Scientist: What is the target, and where does the binder sit?

Colleague: It is a redoxin family protein from Neptunomonas concharum, possibly just one domain of it. The site is a largely hydrophobic helix near the N-terminus, together with nearby loops. All the structures and outcomes here are computed, and none is measured.

Scientist: The target sequence is: MKHIGVAILSRKKRWLIELFIMALLFWAVTAWQQRDLIKPSQVVPSFTLEQLATHTPTPIHMTGQRTLIYFFAPWCSICKLSMNNLNHIDTTNLRVVAVALDYQDEASVAAFVADQEIHVPVLLGTSEVAAAFRINVFPTYYVLDEKGSVDSRSVGYSSEIGMKLRTGW

The starting design, a 69-residue minibinder, is: HEEEEKEKRRKIKLLLLELLEIINRPVHHVYEFQLKLIGGPKYLEKLEKIYIRIQKIYKEIKREIEKID

The predicted pose of the binder on its target:
């Protein structure tokens, strides 16, 4: 029993079903991306890295202080879209740092930071840092509690609202 | 009667192909978005392996549906 009306309704219903499947797949892929990250309540590795602006040794995080660690690469187009949101995060009770990974040279990182008008401290990361924090995708950030344990994490584009929710603005 | 059954099978075949595409088009679009929106060569290599396996299964199912006559 087939009708022209059924075909029209199936076409609209088909679009709704495809959109629903797409949303589910996007959510599932995001969850899959995050499963390899350092899990909540786990303590992250300690590193001291060179800060881009000052060339001084700077710790990624410190005990007693909440920290948002934002990992980026200078070739990363999505990082350009979301990284300026870091400038709007309330730092009264939260330290915000950005860590550059997978860069050719310091100059490329400096150019990216200047181009994006990044005001937070930028540290020069290494392949060891990328491995220890399990960074396979850019951008990726962790929010740490005062003990250096993971409070939350995010992969890919993150809106200003999303960052504020994860940091408890 | 025999022609009616052949026509029913043809309509069922077309419906099954449509349902298969409804499932596979979102898979393709999500994969394409990941290629464009995520930086990470090792991650994208893993994703590509999964996508290729899904497309292999899609093609096998499509081929079996097309055998309906």
């Amino acid at each position: 029993m087939k009708h022209i009306g059924v075909a029209i309704l199936s076409r609209k219903k088909r679009w709704l079903i495809e959109l629903f499947i797409m949303a589910l797949l996007f959510w599932a892929v995001t969850a899959w991306q995050q499963r390899d990250l350092i899990k909540p309540s786990q303590v992250v590795p300690s590193f001291t890295l060179e800060q881009l602006a000052t060339h001084t040794p700077t710790p990624i995080h410190m005990t007693g202080q909440r920290t948002l660690i934002y990992f980026f690469a200078p070739w990363c187009s999505i990082c350009k879209l979301s990284m300026n949101n870091l400038n709007h995060i309330d730092t009264t009770n939260l330290r915000v740092v950005a860590v550059a990974l997978d860069y050719q040279d310091e100059a490329s990182v400096a150019a990216f930071v200047a181009d994006q008008e990044i005001h937070v401290p930028v540290l020069l990361g290494t392949s060891e840092v990328a491995a220890a924090f399990r960074i396979n995708v850019f951008p990726t950030y962790y929010v740490l509690d005062e003990k250096g344990s993971v409070d939350s994490r995010s992969v890919g584009y993150s809106s200003e609202i999303g960052m504020k929710l994860r940091t408890g603005w | 009667h025999e022609e009616e059954e052949k026509e029913k099978r043809r309509k069922i075949k077309l419906l099954l192909l449509e349902l298969l595409e409804i499932i596979n088009r979102p898979v393709h679009h999500v994969y394409e978005f990941q290629l464009k929106l995520i930086g990470g060569p090792k991650y994208l290599e893993k994703l590509e392996k999964i996508y290729i396996r899904i497309q292999k299964i899609y093609k096998e199912i499509k081929r079996e549906i097309e055998k309906i006559d």

How do they meet?

Colleague: The binder's first helix runs along the target helix. Its E18 and R25 form salt bridges with target R14 and E18, respectively, while I22, P26, V27, H29, V30 and Q34 follow the surface from target R14 to Q33. In the binder's loop, I38 touches target V137, and G39 makes a backbone hydrogen bond with target F138. From the second helix, Y43 and I50 rest on target W32. This design is the parent, and any variant that does better takes its place.

Scientist: What happens with P26I+G39F+Y43H?

Colleague: The modelled interface deteriorates sharply. In the parent, P26 lies against target E18, I21 and M22, and Y43 covers target W32, Q33 and V137, hydrogen-bonding to Q33. The variant has no reliable placement on the target. A bulky ring at 39 or a smaller one at 43 could be responsible, but the swaps cannot be separated.

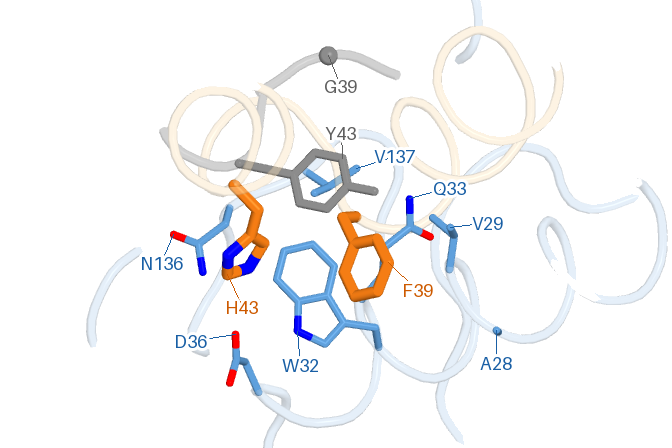
Y43H and G39F overlaid on the parent's pose near target W32, Q33 and V137, with old side chains gray, new ones orange and target residues blue. Only one of the repeated predictions is pictured each time, with dashes for its possible hydrogen bonds; a bond that most other predictions lack is treated as absent in the text.

Scientist: And E18Y+V27P+K46R?

Colleague: It is predicted to bind far more weakly, with no dependable pose. Tyrosine cannot keep binder E18's salt bridge to target R14, and K46 only grazes target W32 to begin with. Proline replaces a valine that touches target L25, and may also distort the first helix, since it lacks a backbone NH.

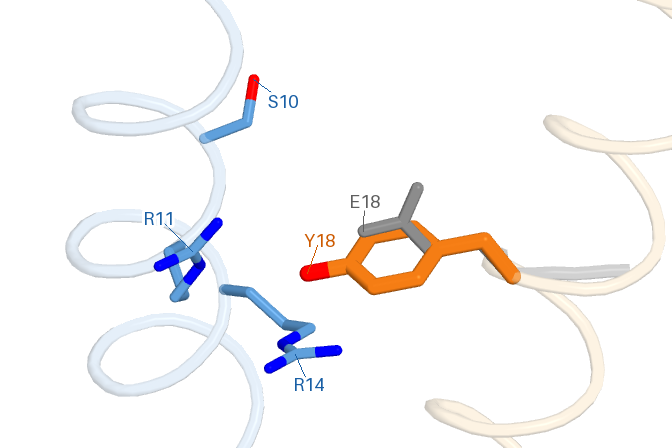
E18Y overlaid on the parent's pose beside target S10, R11 and R14.

Scientist: How does I22L+I23L+Y43A+I50M fare?

Colleague: Predicted affinity decreases steeply, and the binder finds no settled position. Three swaps stay hydrophobic, reshaping side chains that meet target I17, I21 and W32. Alanine at 43 removes both the ring and its hydrogen bond to target Q33, which makes it a plausible, though unproven, cause.

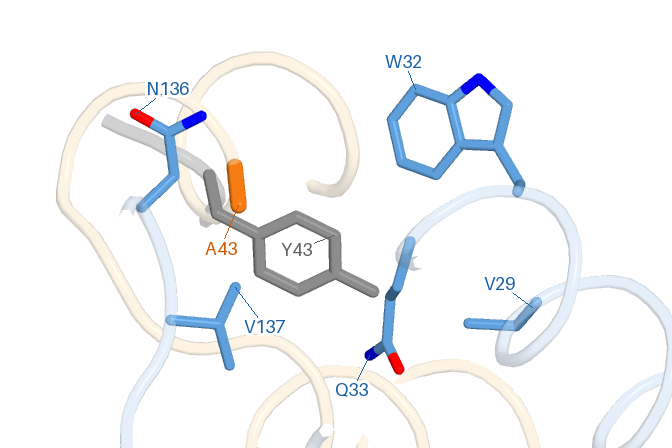
Y43A overlaid on the parent's pose, facing target W32, Q33 and V137.

Scientist: What about G39S alone?

Colleague: The modelled interaction is essentially unchanged. Serine keeps the backbone hydrogen bond to target F138 and also leans against that residue. Binder I38 gains contact with target V155, while binder K46 comes near the similarly charged target R35, perhaps offsetting the gains. The loop evidently has room for serine, but the parent stays.

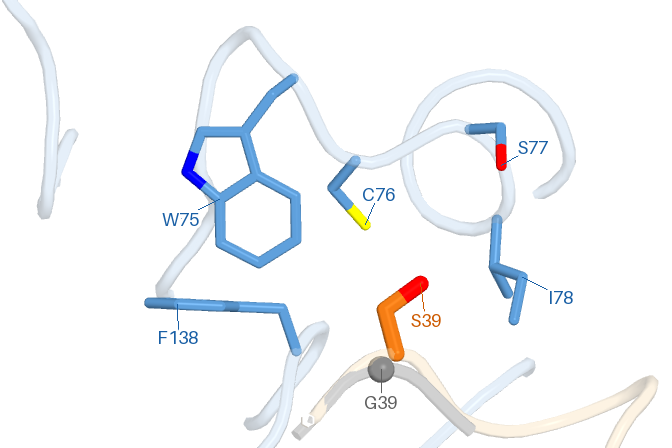
G39S beside target W75, C76, I78 and F138.

Scientist: What does P26A+G39A+K46E do?

Colleague: It is predicted to destabilize the complex. Alanine trims the side chain facing target I21 and M22, a methyl group enters the loop by target F138, and the charge reverses near target W32. With no trustworthy pose, the contacts cannot say which change matters.

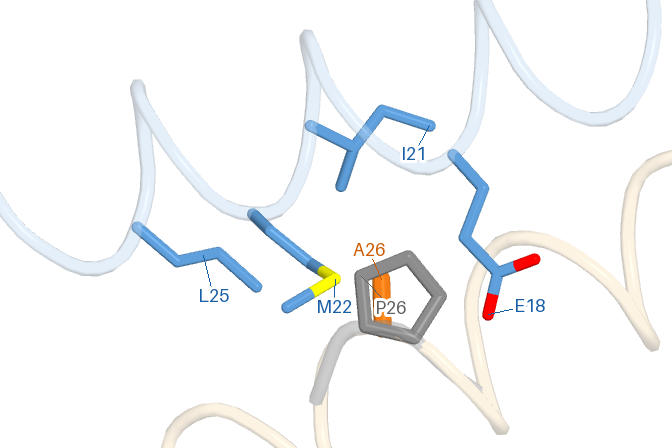
P26A with target E18, I21, M22 and L25.

Scientist: And L37M+G39D+K42E?

Colleague: The modelled interaction gets much weaker, and the docking becomes uncertain. In the parent, L37 only brushes target I78, and K42 has no lasting contact. Aspartate at 39 would put a charge beside the hydrophobic target F138, which may be costly, although it is not tested alone.

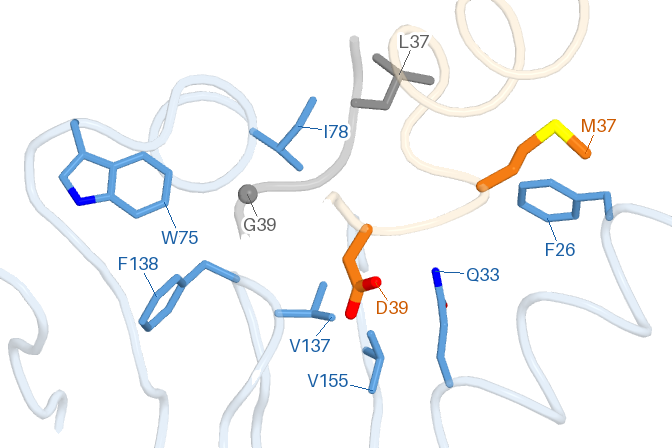
G39D and L37M overlaid on the parent's pose near target I78, V137 and F138.

Scientist: What comes of E18K+G39R+Y43F?

Colleague: Predicted affinity falls a long way, and no convincing pose emerges. Lysine at 18 turns an attraction to target R14 into a likely repulsion, and arginine may crowd the loop by target F138. Phenylalanine keeps the ring at 43 but lacks the hydroxyl for hydrogen bonding. Any of these could contribute.

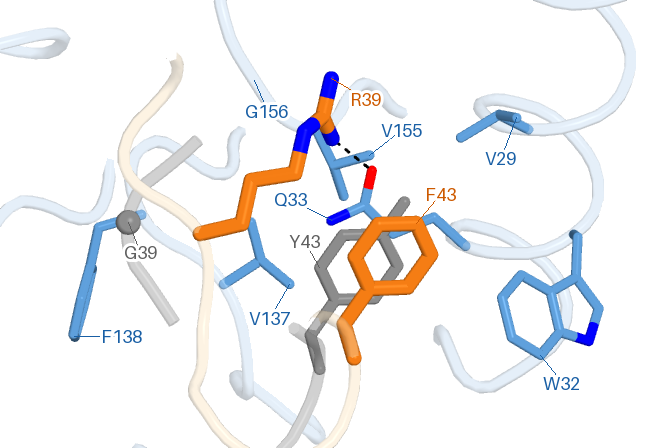
Y43F and G39R near target W32, Q33, V137 and F138.

Scientist: How about Q34I+Y43R+L47P?

Colleague: This is predicted to destabilize the complex severely, leaving its arrangement unresolved. Binder Q34 and Y43 both hydrogen-bond to target Q33 in the parent, and both are replaced. L47 hardly reaches target W32, but proline there could disrupt the second helix.

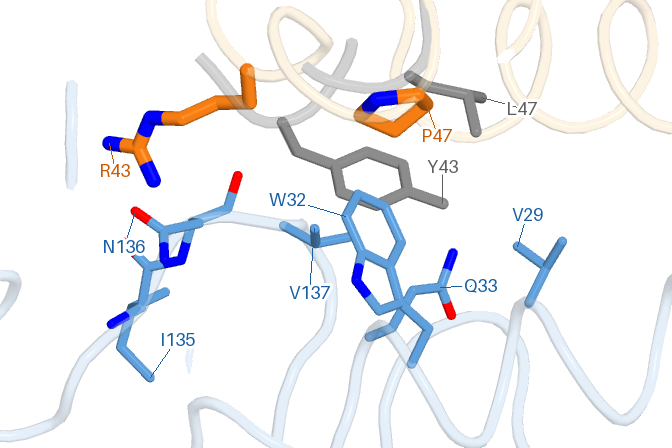
Y43R and L47P overlaid on the parent's pose near target W32, Q33 and V137.

Scientist: What is the result for K11D+E18I+Q34H?

Colleague: The modelled interface deteriorates badly, with no firm pose. Binder K11 has no regular partner, but isoleucine at 18 gives up the salt bridge to target R14. Histidine at 34 may not reproduce glutamine's fit against target V29 and its hydrogen bond to Q33.

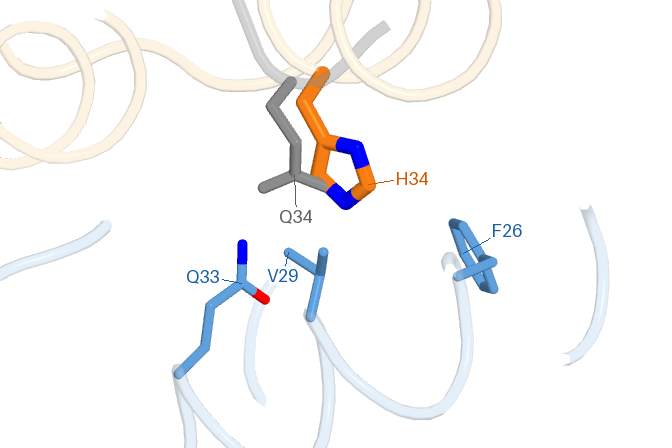
Q34H beside target F26, V29 and Q33.

Scientist: And I22Q+Q34W+Y43L?

Colleague: The variant is predicted to bind much more weakly and cannot be placed reliably. A polar amide replaces the isoleucine lying on target I17 and the stems of R14 and E18. Meanwhile, both side chains that hydrogen-bond to target Q33 change, so the damage may be spread along the interface.

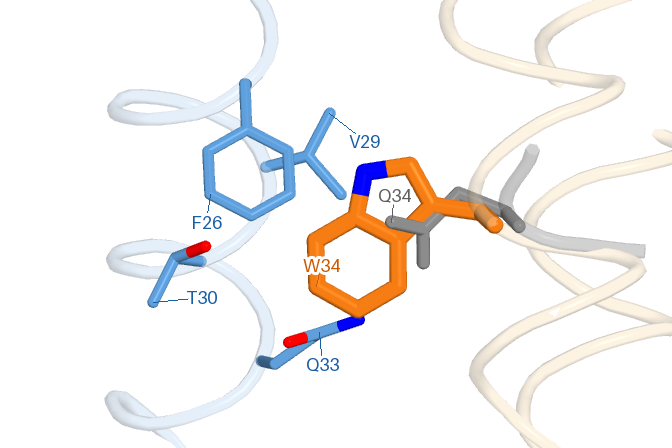
Q34W overlaid on the parent's pose among target F26, V29, T30 and Q33.

Scientist: What does E18Q do by itself?

Colleague: Predicted affinity stays about level. The salt bridge to target R14 disappears, but glutamine still lies against that arginine. The negative charge therefore seems dispensable, and losing it is unlikely to be the whole explanation for the earlier setbacks involving position 18. The parent is unchanged.

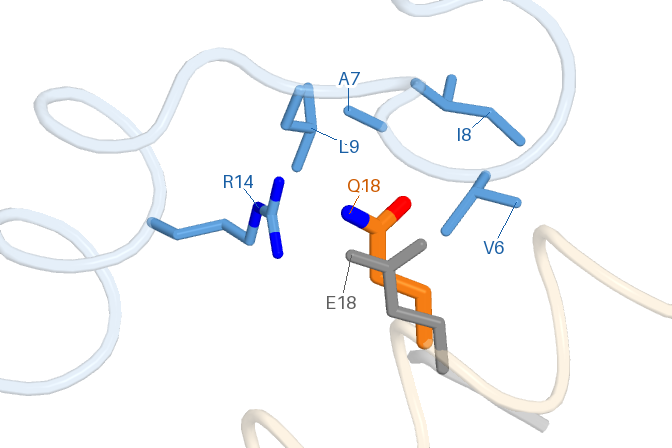
E18Q beside target A7, I8, L9 and R14.

Scientist: What about V30K+L37K+Y43Q+L47K?

Colleague: The modelled interaction gets far weaker, with no credible pose. Binder V30 normally sits on target M22 and L25, while L37 and L47 skim target I78 and W32. Three lysines facing those greasy surfaces probably fit poorly, and the ring at 43 is gone too.

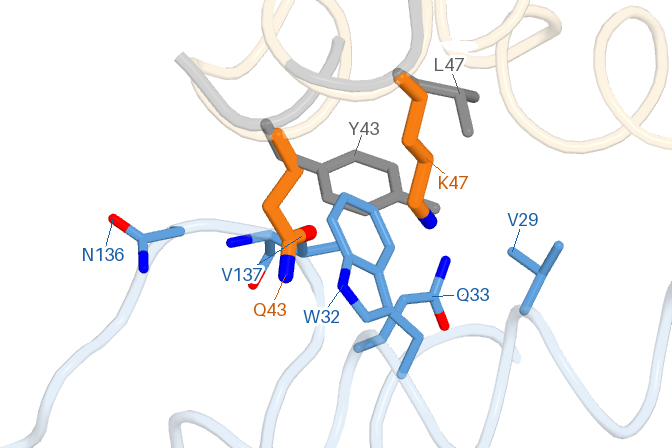
Y43Q and L47K overlaid on the parent's pose near target W32, Q33 and V137.

Scientist: How does E18S+R25Y+Y43F+K46R turn out?

Colleague: Predicted affinity decreases greatly, and the pose is again undefined. The swaps remove the salt bridges to target R14 and E18, along with the hydroxyl of binder Y43. Every variant that replaces Y43 has done much worse, which suggests it matters, though other swaps always accompany it.

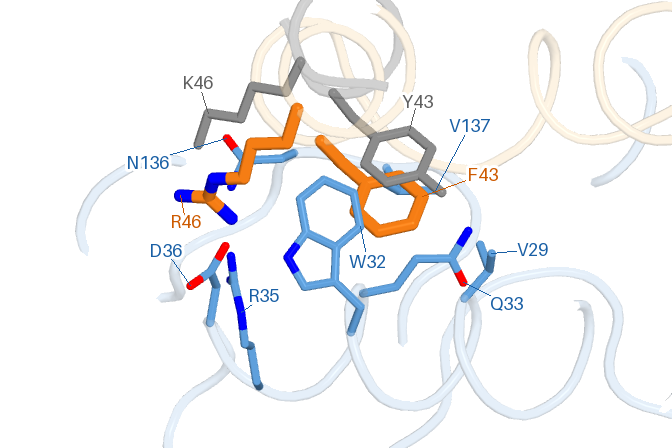
Y43F and K46R overlaid on the parent's pose near target W32, Q33, R35 and D36.

Scientist: And E18Q+P26A+L37M+G39S?

Colleague: The modelled interface improves, and this becomes the parent. Binder Q18 now touches target A7, I8 and R14 and hydrogen-bonds to the backbone of I8 and L9, while binder L15 also reaches L9. A26 keeps target I21 and M22 but lets go of E18. M37 meets target Y157 through packing and a backbone hydrogen bond. S39 retains the bond to target F138 and rests against both it and C76.

E18Q and G39S are each neutral alone, and P26A and L37M each appear in an earlier losing variant. The benefit may depend on the combination, and no single swap can claim it.

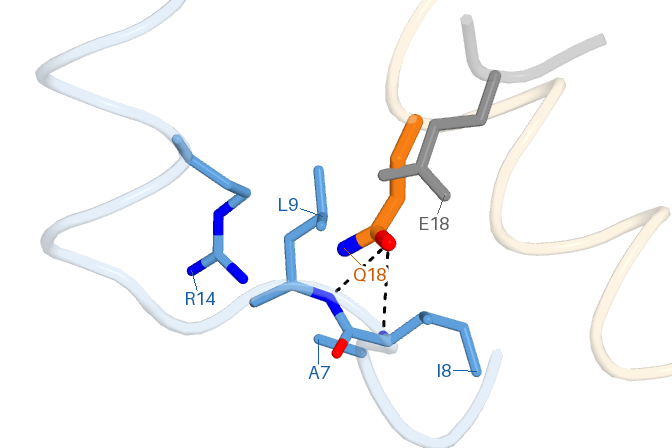
E18Q with target A7, I8, L9 and R14.

Scientist: From that parent, what does H29K+F33I+K36D do?

Colleague: It is predicted to bind far more tightly, so all three swaps carry forward. Binder K29 keeps histidine's contact with target M22 and adds a salt bridge to target E18, which binder R25 already engages. I33 stays on target F26 and also reaches I78. Binder D36, like the lysine before it, makes only glancing contact.

Binder M37 also leaves target Y157 and settles among F26, I78 and V137, while binder I38 loses V137. The smaller side chain at 33 may make room for this. The added charge pairing and the repacking are both plausible sources of the gain.

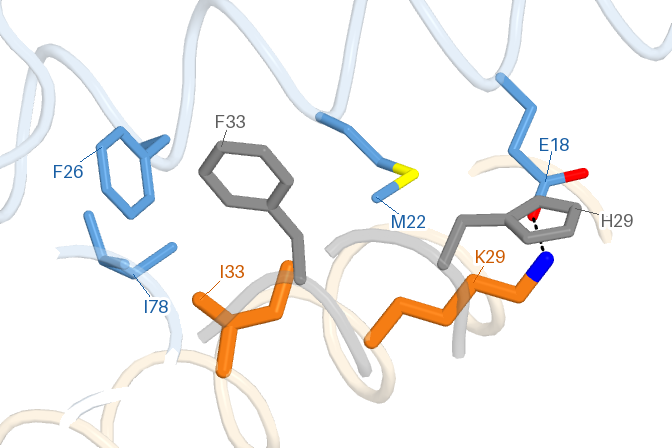
H29K and F33I with target E18, M22, F26 and I78.

Scientist: What happens with A26N+K29L+K46V?

Colleague: It is predicted to destabilize the complex greatly, and no clear pose remains. Asparagine brings a polar group to target I21 and M22, and leucine cannot form K29's salt bridge to target E18. Valine shortens a side chain that now lies on target W32. Each is a possible liability.

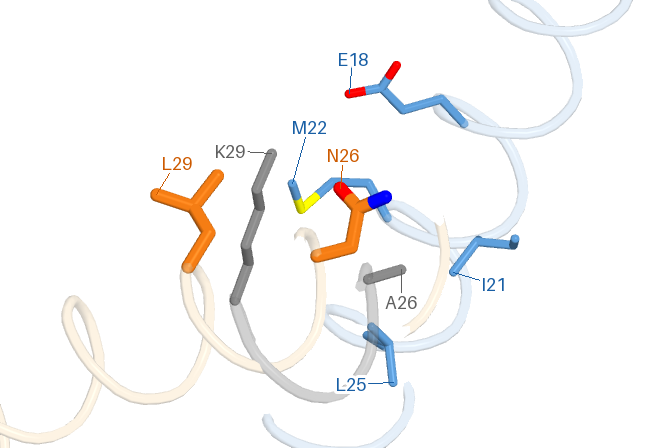
A26N and K29L near target E18, I21, M22 and L25.

Scientist: And K11V+Q18Y+M37L+K46I?

Colleague: The modelled interface deteriorates drastically, without a reliable pose. Binder K11 scarcely touches target I8, but tyrosine at 18 removes the amide that bonds to the backbone of I8 and L9. Branched leucine may fit less well than flexible methionine among target F26, I78, V137 and F138, and the contact with target W32 changes as well.

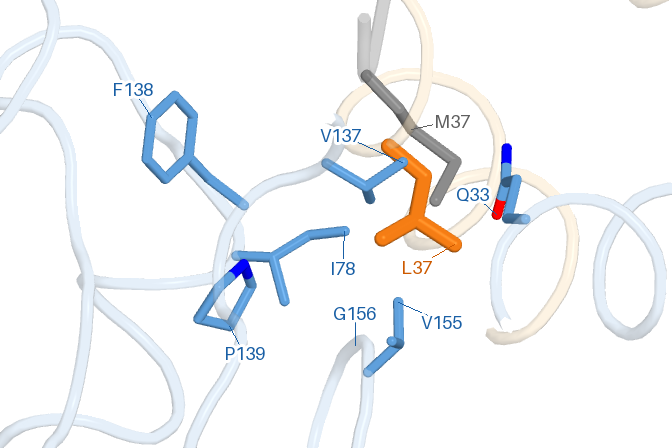
M37L near target I78, V137 and F138.

Scientist: How does Q18E+K29H+D36F+M37L compare?

Colleague: The modelled interaction gets weaker. Binder E18 keeps the hydrogen bonds to the target backbone and regains the salt bridge to R14, but H29 loses the one to target E18. F36 only grazes target I78. L37 lies against target Y157 instead of in methionine's hydrophobic cluster, binder I33 loses target I78, and binder K42 loses a salt bridge to target D36. Some earlier contacts return, but apparently not enough to compensate, so the parent stays.

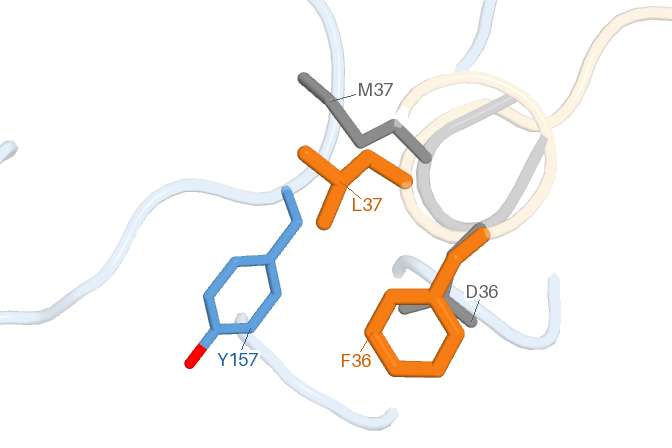
M37L and D36F near target Y157, with the parent binder overlaid on the variant's pose.

Scientist: What about R53E?

Colleague: Predicted affinity increases, and the swap is kept. Neither side chain at 53 has a steady contact with the target. Elsewhere, binder Q18 trades contact with target R14 for I8, and binder S39 gains a hydrogen bond to target D102. The charge reversal might act indirectly, but the contacts do not explain how.

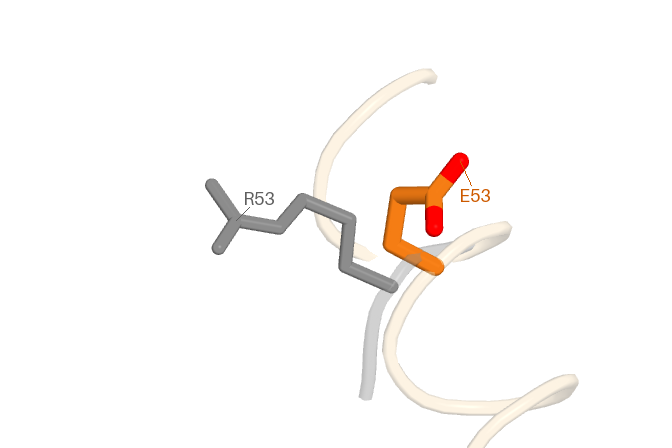
R53E, with no target residue close enough to be drawn.

Scientist: Which design is best overall?

Colleague: That one, which carries E18Q+P26A+H29K+F33I+K36D+L37M+G39S+R53E relative to the start. It is predicted to bind far more tightly than the starting design, with a confidently modelled interface.

Its sequence is: HEEEEKEKRRKIKLLLLQLLEIINRAVHKVYEIQLDMISGPKYLEKLEKIYIEIQKIYKEIKREIEKID

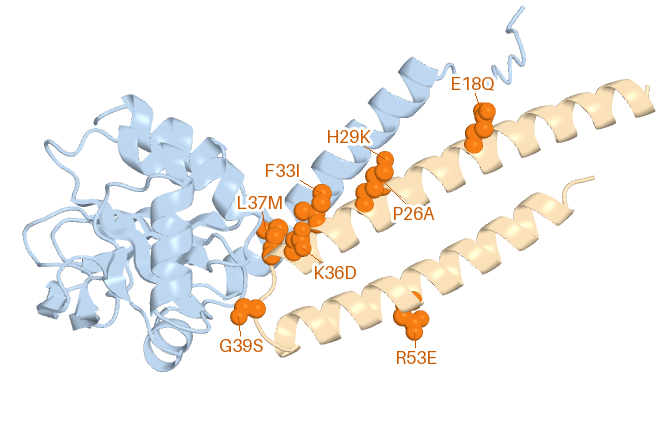
The final complex, with the target pale blue, the binder pale orange and side chains that differ from the start shown as orange spheres.

Scientist: So what does this target want from a binder?

Colleague: The predictions favor a hydrophobic face along the target helix, made of binder I22, a small A26, V27, V30 and I33, covering target I17, I21, M22, L25 and F26. Positive side chains at binder 25 and 29 pair with target E18. Glutamine at 18 can hydrogen-bond to the target's N-terminal loop, and glutamine at 34 to target Q33.

Around the binder's loop, they favor methionine at 37, nestled among target F26, I78, V137 and F138, and a small serine at 39 that reaches target D102. In the second helix, Y43 spans target W32 and V137 and now hydrogen-bonds to target D36, while K46 and L47 also cover W32. Glutamate is preferred to arginine at 53, for unclear reasons.

They argue against replacing Y43 or Q34, putting bulk or charge at 39, turning polar or charged groups toward the hydrophobic patches, and adding prolines within the helices. Those warnings come from variants with several swaps, so they are less certain for any one position.